The target is a bacterial two-component hybrid sensor and regulator, possibly just one domain of it.

Target sequence: MNRLFSEFDALARELGVEKIKTIGDAYMAVAGLPDPNPDAIAAIAKMALGMIDRLGRVNSHFGWPLQIRIGIHSGPVVAGIIGAHRFIYDVWGDTVNVASRLEAYSLPNRIHVSRDIARHLVGRFALEPRGSIDVKGKGKLETFFLSRI

Starting antibody Fv, with each chain numbered sequentially: VH: DVQLQESGPSLVKPSQTLSLTCSVTGDSGRPLSVSWIRKFPGNRLEYMGFVYYDGTAYYNPSLKSRISITRDTSKNQYYLDLNSVTTEDTATYYCANKDGAYWGQGTLVTVSA VL: DIVLTQSPATLSVTPGNSVSLSCRASQSVVDFLHWYQQKSHESPRLLIKYDDLLQSGIPSRFSGSGSGTDFTLSINSVETEDFGMYFCQQVLLTPQTFGGGTKLEIK

Modelled complex:
């Protein structure tokens, strides 16, 4: 895991994506924060595709059977610095919860995205309709798998 | 505001290459991706392809390797080349931004011996 | 390729009345469908993106609805400036495709 997360950290730096945290075997990142990025959604899509590529190379090198599920959503978040002695930048809100639901309902080595993400990326990336997920308080959200064209 | 204008020949002989230019003026505040669309006699529209603002191009598979869409950022111009034309390529050719919000006026190209 | 079938081919209406134009896709395009107006000797004009997002500068009498394979463009209280051709376009699946159009004409 530490080797894999180090590969993801390098990829995030290359793409201008901000790592937020790891929670066990989960990796969370954001684009467009703390600094605005006019192409943030594309940066996150490239990050996700690159994560699958990096995982594949790490698996082949070490003979590992690891798989990854990825969820992507965009929307407003609450961000802040936490801690009196050590500052930790973190994000909260419904956008994060929806992204987590998309990740959980994804398939191995697939990138699961909300409709809003798909609309911004269509024509630039391939999008396969997957179906709806239920999100409490927001109803059903149409979802897609994202891949390269 | 953004304006697009097509230019090029109105008559091309069969087997030649059709070359059109889309000139873009104004400022959209965002980099443009430009699409080429043609309208055949009888009002059938065909999406030909587009070039993304980073130079990456995507083409309608029906046009296979005979189409090329490119750009020159220093001139703010976008180009369509269609090789080995036949009379079936007679159409009005439009350039548009990828979102379809801005269209050129269109240029009629006739392919005839 | 996704076939978009627009009906009716021609729709005659008296100004002030409301109309609905149909677009049916041969397979689901979710809501990745745009509507254009094209008057004689003019370029297409984008009315609605993604089924129901009315574009800036388009009168509120235009609206879109539907999803999957069945889509409708509605024009409430048609005005004389609304006569012309209307096209739908799907943008989800490669290649992108257009419908055959509906001509809206004065009754």
């Amino acid at each position: 895991m530490n080797r894999l997360f180090s590969e993801f950290d390098a990829l995030a730096r290359e793409l201008g994506v901000e790592k937020i945290k790891t929670i066990g075997d989960a990796y969370m990142a954001v684009a467009g924060l703390p600094d605005p990025n006019p192409d943030a959604i594309a940066a996150i899509a490239k990050m996700a595709l690159g994560m699958i590529d990096r995982l594949g190379r790490v698996n082949s090198h070490f003979g590992w059977p690891l798989q990854i599920r990825i969820g992507i959503h965009s929307g407003p978040v609450v961000a802040g610095i936490i801690g009196a002695h050590r500052f930790i930048y973190d994000v909260w809100g419904d956008t994060v919860n929806v992204a987590s639901r998309l990740e959980a309902y994804s398939l191995p080595n697939r990138i699961h995205v909300s409709r809003d993400i798909a609309r911004h990326l269509v024509g630039r990336f391939a999008l396969e309709p997957r179906g709806s997920i239920d999100v409490k308080g927001k109803g059903k959200l149409e979802t897609f798998f994202l891949s390269r064209i | 505001d953004v304006q697009l204008q097509e230019s090029g020949p109105s008559l091309v002989k069969p087997s030649q290459t059709l070359s059109l230019t889309c000139s873009v003026t104004g400022d959209s505040g965002r980099p443009l991706s430009v699409s080429w669309i043609r309208k055949f006699p009888g009002n059938r529209l065909e999406y030909m392809g587009f070039v993304y603002y980073d130079g990456t191009a995507y083409y309608n598979p029906s046009l296979k390797s005979r189409i090329s869409i490119t750009r020159d950022t220093s001139k703010n111009q976008y180009y369509l080349d269609l090789n080995s034309v036949t009379t079936e390529d007679t159409a009005t050719y439009y350039c548009a931004n990828k979102d379809g919000a801005y269209w050129g006026q269109g240029t009629l190209v006739t392919v005839s011996a | 390729d996704i076939v978009l079938t627009q009906s009716p081919a021609t729709l005659s209406v008296t100004p002030g009345n409301s109309v609905s134009l149909s677009c049916r896709a041969s397979q689901s395009v979710v809501d990745f469908l745009h509507w254009y107006q094209q008057k004689s000797h003019e370029s297409p004009r984008l009315l609605i993106k993604y089924d129901d997002l009315l574009q800036s500068g388009i009168p509120s009498r235009f609206s879109g609805s539907g999803s999957g394979t069945d889509f409708t463009l509605s024009i409430n209280s048609v005005e004389t400036e609304d006569f012309g051709m209307y096209f739908c376009q799907q943008v989800l699946l490669t290649p992108q495709t257009f419908g055959g159009g509906t001509k809206l004409e004065i009754k």

All structures and effects described here are model predictions, and none has been measured in an experiment.

The first variant carries light F32->L, in CDR-L1, and its predicted affinity falls relative to the starting design. Neither sequence can be placed on the target with confidence, so contacts cannot explain the cost of trading an aromatic ring for a smaller, branched side chain. The starting design remains the baseline.

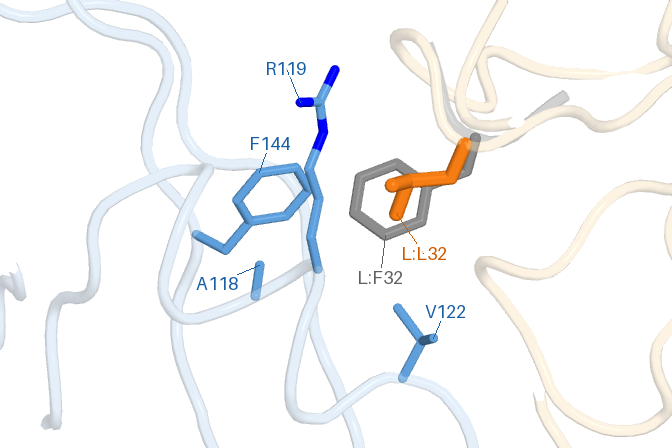
Light F32->L is shown near target A118, R119, V122 and F144, with the old side chain gray, the new one orange and target residues blue, as in all the close-ups. Throughout, dashed lines are the polar contacts of just the one model drawn; the text counts only contacts that most of the models share.

As a variant of the baseline, light Y50->F in CDR-L2 is predicted to be a stronger binder. The complex now has a well-defined arrangement, in which light F50 lies against R119 on a target helix. The change removes only a hydroxyl, which suggests that a plain ring suits this spot beside the arginine, although there is no reliable earlier structure for comparison. This variant becomes the baseline.

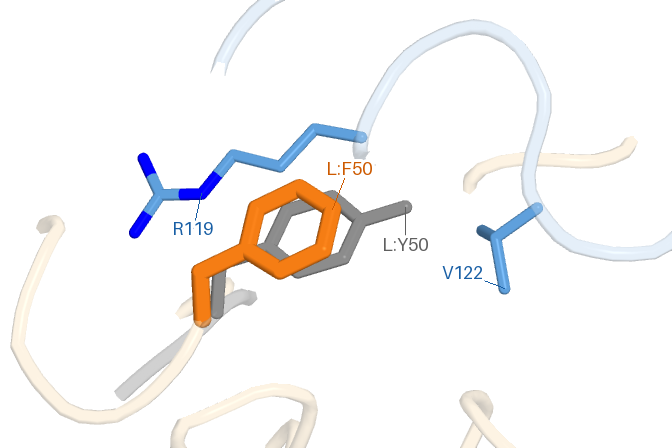
Light Y50->F is shown with target R119 and V122.

When heavy F50->Y, light D31->A and light L92->T are introduced together, predicted binding declines sharply, and the antibody no longer has a reliable placement. In the baseline, heavy F50 rests on target G123, light D31 forms salt bridges with target R115 and R119, and light L92 grazes target V122, L127 and P129. Alanine cannot form those salt bridges, and the other changes add polar groups at nonpolar contacts. Any of them could contribute, and none is kept.

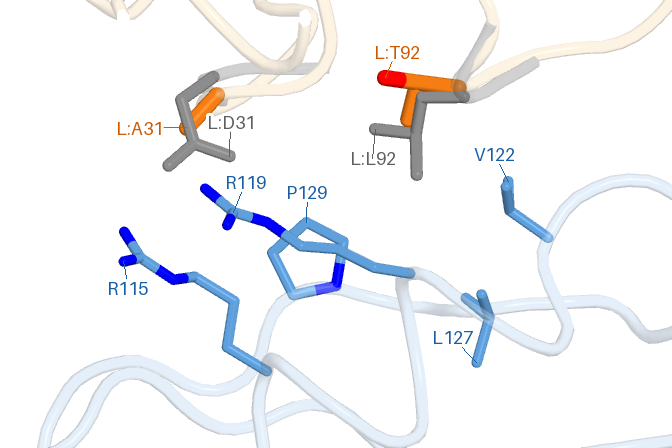
Light L92->T and D31->A are laid onto the baseline pose, with target R115, R119, V122, L127 and P129.

Here is the prediction for heavy R30->I, D54->K and K98->N together: binding is far down, with no dependable bound structure. Heavy R30 has no lasting target contact in the baseline, while heavy K98 in CDR-H3 hydrogen-bonds to the backbone of target V122. Heavy D54 in CDR-H2 pairs with target K46 and R124, so a lysine there would face charges of its own sign. That repulsion is a plausible cause, but this variant cannot separate it from the other changes.

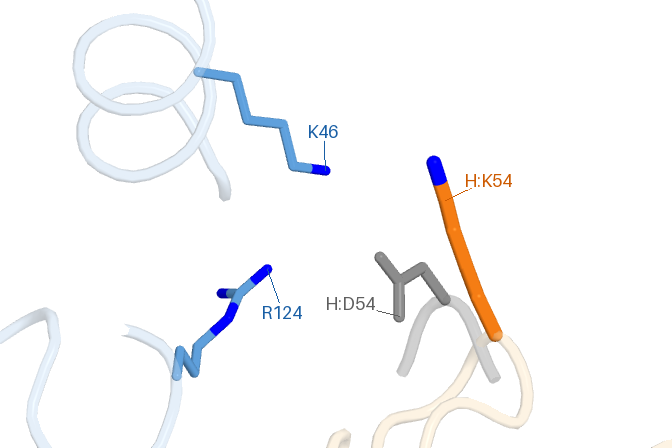
Heavy D54->K is shown with target K46 and R124.

In simulations of the complex, the heavy D54->Y variant is predicted to bind far less favorably than the baseline and loses its defined position. The aspartate lies near the like-charged target D39, so removing its charge could relieve some repulsion. Tyrosine, however, gives up the salt bridges to target K46 and R124 and adds considerable bulk. These costs appear to outweigh any relief.

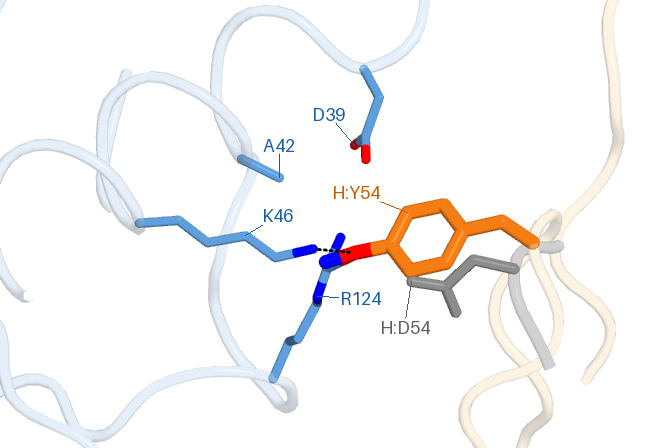
Heavy D54->Y is shown with target D39, A42, K46 and R124.

The next variant carries light F50->I, and its predicted affinity drops steeply, leaving the binding arrangement uncertain. Isoleucine is hydrophobic, but its branched shape cannot offer target R119 the flat face that phenylalanine does. Hydrophobicity alone seems insufficient here.

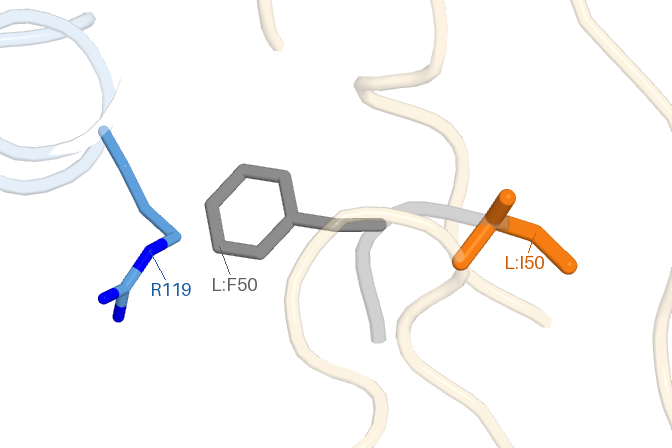
Light F50->I is shown with target R119.

As a variant of the baseline, light D31->Y is predicted to be a much weaker binder, and the model cannot settle on how it docks. The aspartate sits where it can pair with both R115 and R119 on the target helix. A large, neutral ring probably makes a poor substitute for a compact negative charge between these arginines.

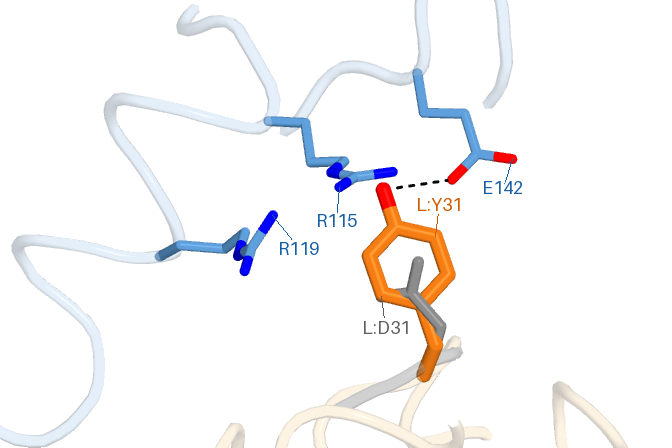
Light D31->Y is shown with target R115, R119 and E142.

When heavy Y53->L, light D31->S and light L92->G go into the baseline together, modelled binding declines greatly and no clear complex emerges. Heavy Y53 in CDR-H2 both leans on target D39 and hydrogen-bonds to it, and leucine cannot make that bond. Serine removes the charge at light 31, while glycine removes the side chain at light 92. The blame cannot be divided, although every variant so far that replaces light D31 fares badly.

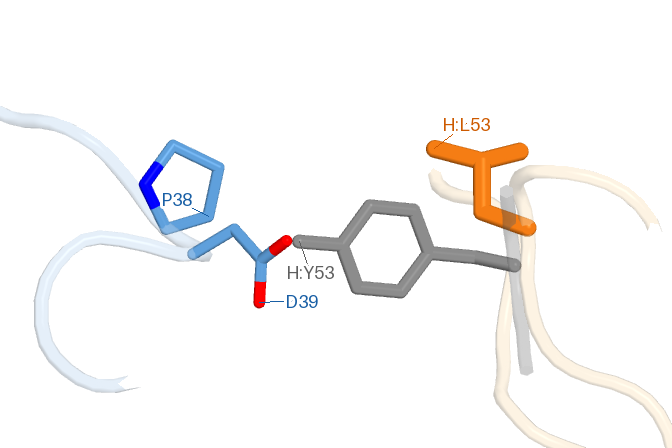
Heavy Y53->L is laid onto the baseline pose, with target P38 and D39.

The prediction for light F32->D is that binding is far down, with no trustworthy placement. In the baseline, this phenylalanine nestles among target A118, R119, V122 and F144, a largely nonpolar patch spanning helix, loop and strand. Aspartate might seem a good partner for R119, but it would remove the ring and bring a charge against hydrophobic neighbors. Together with the earlier leucine result, this suggests that the patch prefers a large aromatic side chain.

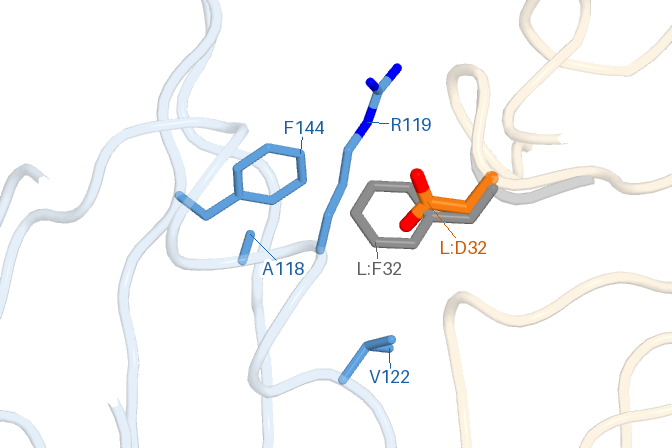
Light F32->D is laid onto the baseline pose, with target A118, R119, V122 and F144.

In simulations, the heavy D54->N variant is computed to bind much less favorably than the baseline, and its position on the target becomes uncertain. This is an informative comparison because asparagine keeps nearly the same size and shape while dropping the charge. The negative charge facing target K46 and R124 is therefore probably what matters, a reading that also fits the tyrosine and lysine variants.

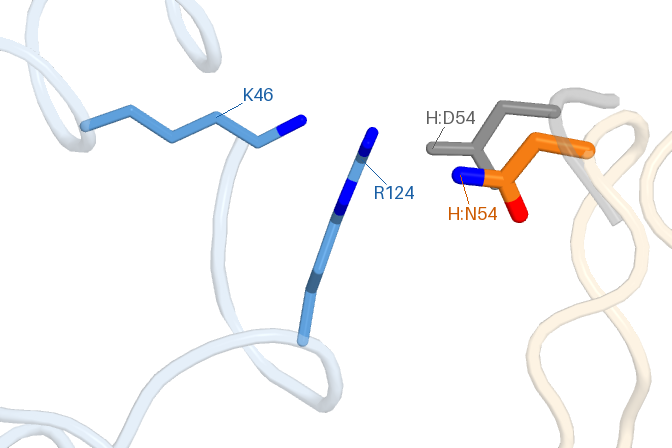
Heavy D54->N is shown with target K46 and R124.

With heavy F50->L on the binder, predicted affinity decreases greatly and the docking becomes unreliable. The CDR-H2 phenylalanine lies over G123 in a target loop. Glycine has no side chain, so a flat ring can approach the backbone closely, and leucine may cover that surface less well. The earlier tyrosine at this position came with other changes, so it leaves open whether a different ring would serve.

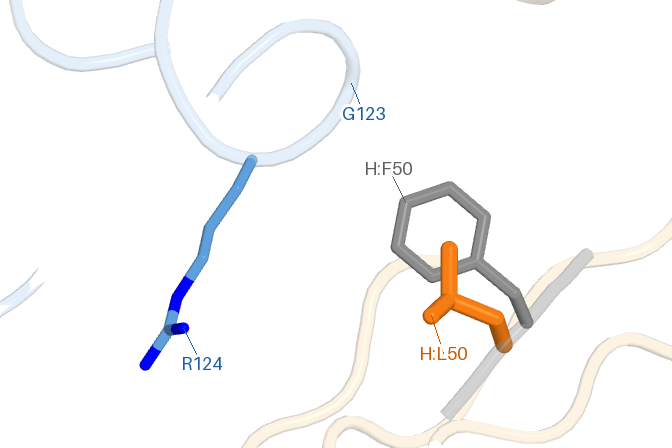
Heavy F50->L is shown with target G123 and R124.

The variant combining heavy Y58->W, light L93->Y and light T94->N is predicted to be a much stronger binder. Heavy Y58 touches target R124 and I149 and hydrogen-bonds to the R124 backbone, whereas the tryptophan keeps only the I149 contact. In CDR-L3, two positions that had no consistent contact now reach the target: light Y93 brushes L127 and P129, and light N94 brushes G123 and I149. Light L92 also settles more firmly against target P129, while heavy P31 loses its contact with target P38.

The larger ring at I149 and the closer approach of CDR-L3 may both help, despite the lost hydrogen bond, but no single change can take the credit. All three are carried into the new baseline.

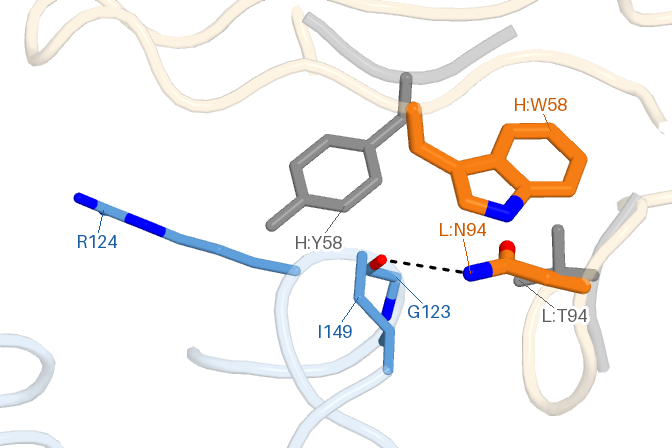
Heavy Y58->W and light T94->N are shown with target G123, R124 and I149.

When light L53->I is introduced, predicted binding holds about steady. Both side chains only skim target R119 from CDR-L2, so rearranging the branching at such a marginal contact plausibly matters little. The baseline keeps its leucine.

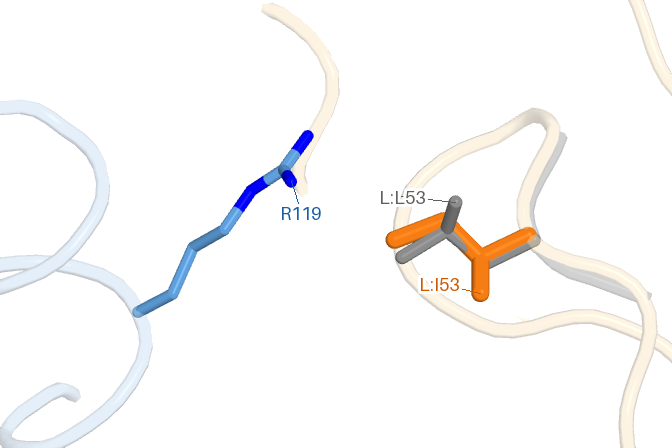
Light L53->I is shown with target R119.

Here is the prediction for heavy G100->F in CDR-H3: binding is up. Neither the glycine nor the phenylalanine makes a persistent target contact, so direct contacts do not explain the gain. Elsewhere, heavy L32 in CDR-H1 comes to rest against target D39. The new ring may act indirectly by shaping or steadying the antibody's loops. This change joins the baseline.

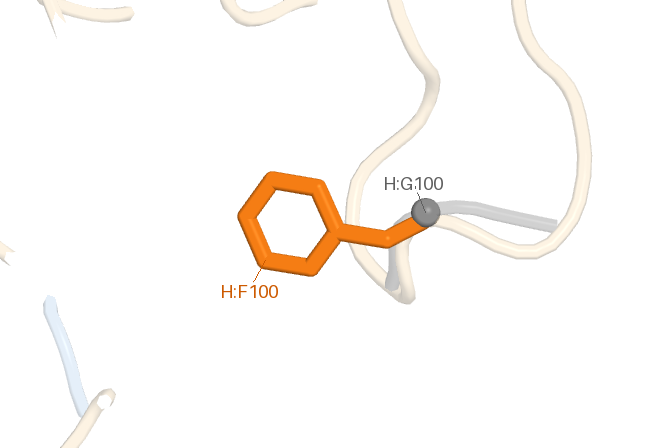
Heavy G100->F is shown, with no target residue close enough to be drawn.

In simulations, the variant with heavy L32->S, light F50->D and light Y93->M is predicted to bind less favorably than the baseline. Light D50 stays against target R119 and adds a salt bridge to it, but light D31 loses its own bridge to that arginine, so the pairing may simply pass from one aspartate to the other. Heavy S32 gives up the contact with target D39, which heavy P31 now touches. Light M93 grazes target L127 but no longer P129, and light V30 loses contact with target E142.

The changes cannot be weighed separately, but they show that a new salt bridge need not bring a net gain. None is kept.

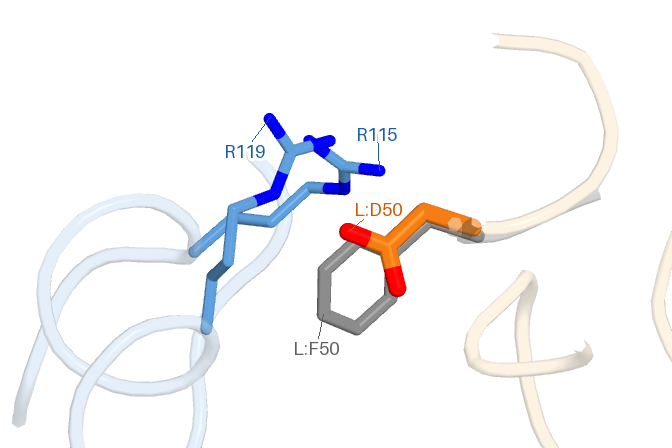
Light F50->D is shown with target R115 and R119.

The next variant carries light L92->F, and its predicted affinity is lower than the baseline's. Leucine rests on target P129, while phenylalanine extends across L127, P129 and F144 on the target's strands. That wider contact comes with losses elsewhere: heavy Y53 no longer hydrogen-bonds to target D39, and light V30 leaves target E142. Light D31 also ends up near the like-charged E142. The larger ring seems to improve its local fit at the expense of the rest of the interface, so leucine stays.

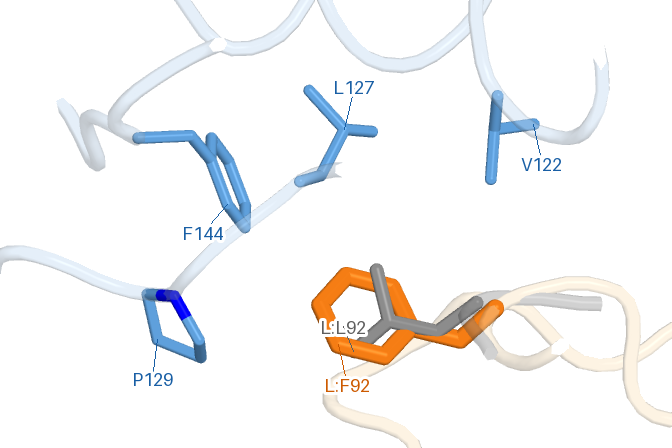
Light L92->F is shown with target V122, L127, P129 and F144.

As a variant of the baseline, light F50->S is predicted to be a far weaker binder. Serine makes only a glancing contact with target R119, and the antibody shifts on the target. Heavy F50 moves from target G123 to R124 and I149, and heavy Y52 meets target K46. Heavy Y53 loses its hydrogen bond to target D39, and heavy D54 loses its salt bridge to target R124. The light F50 ring thus appears to help position both chains, and it is retained.

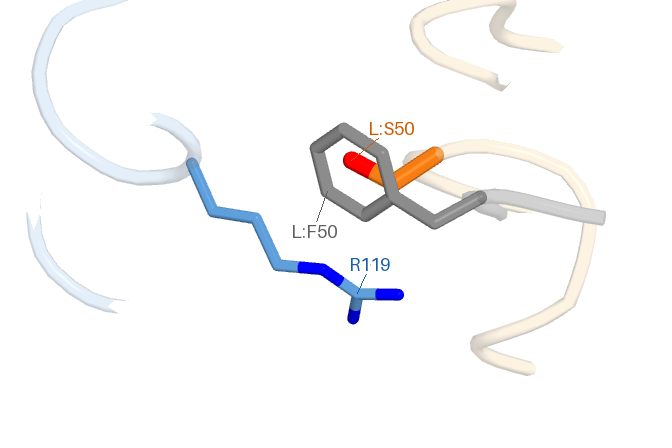
Light F50->S is shown with target R119.

The best design is the baseline carrying light Y50->F, L93->Y and T94->N with heavy Y58->W and G100->F. It is predicted to bind far better than the starting design, with a confidently modelled interface.

Final sequence: VH: DVQLQESGPSLVKPSQTLSLTCSVTGDSGRPLSVSWIRKFPGNRLEYMGFVYYDGTAWYNPSLKSRISITRDTSKNQYYLDLNSVTTEDTATYYCANKDFAYWGQGTLVTVSA VL: DIVLTQSPATLSVTPGNSVSLSCRASQSVVDFLHWYQQKSHESPRLLIKFDDLLQSGIPSRFSGSGSGTDFTLSINSVETEDFGMYFCQQVLYNPQTFGGGTKLEIK

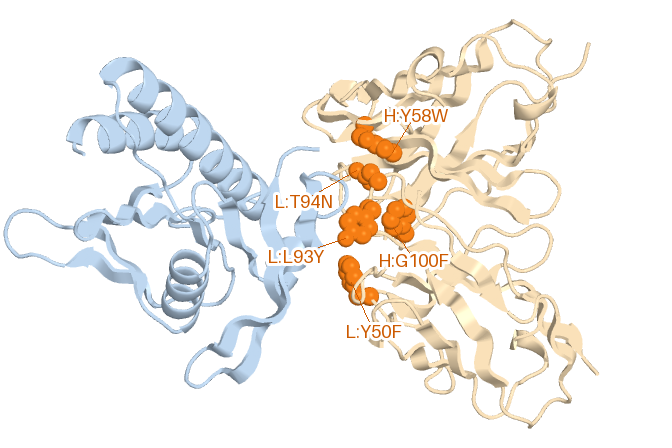
The whole final complex is shown with the target pale blue, the binder pale orange and the side chains that differ from the start as orange spheres.

For this target, the predictions favor a compact negative charge at each of two basic sites: light D31 facing target R115 and R119, and heavy D54 facing target K46 and R124. They also favor phenylalanine at light 32 for the patch of target A118, R119, V122 and F144, at light 50 against target R119, and at heavy 50 over target G123.

Around these anchors, the favored design places heavy W58 on target I149, heavy Y52 on target R124, and heavy L32 and the hydrogen-bonding Y53 at target D39. Medium-sized nonpolar side chains meet the target's strands, with light L92 on P129 and light V30 across P129, E142 and F144. In the final model, heavy K98 and light N94 hydrogen-bond to the target backbone at H120 and G123, respectively, while heavy F100 appears to help without a steady contact of its own.

The predictions argue against neutralizing either aspartate, replacing the anchoring rings with aliphatic or small polar side chains, restoring the hydroxyl at light 50, or enlarging light 92 to phenylalanine. They favor an added contact only when the rest of the interface stays well seated.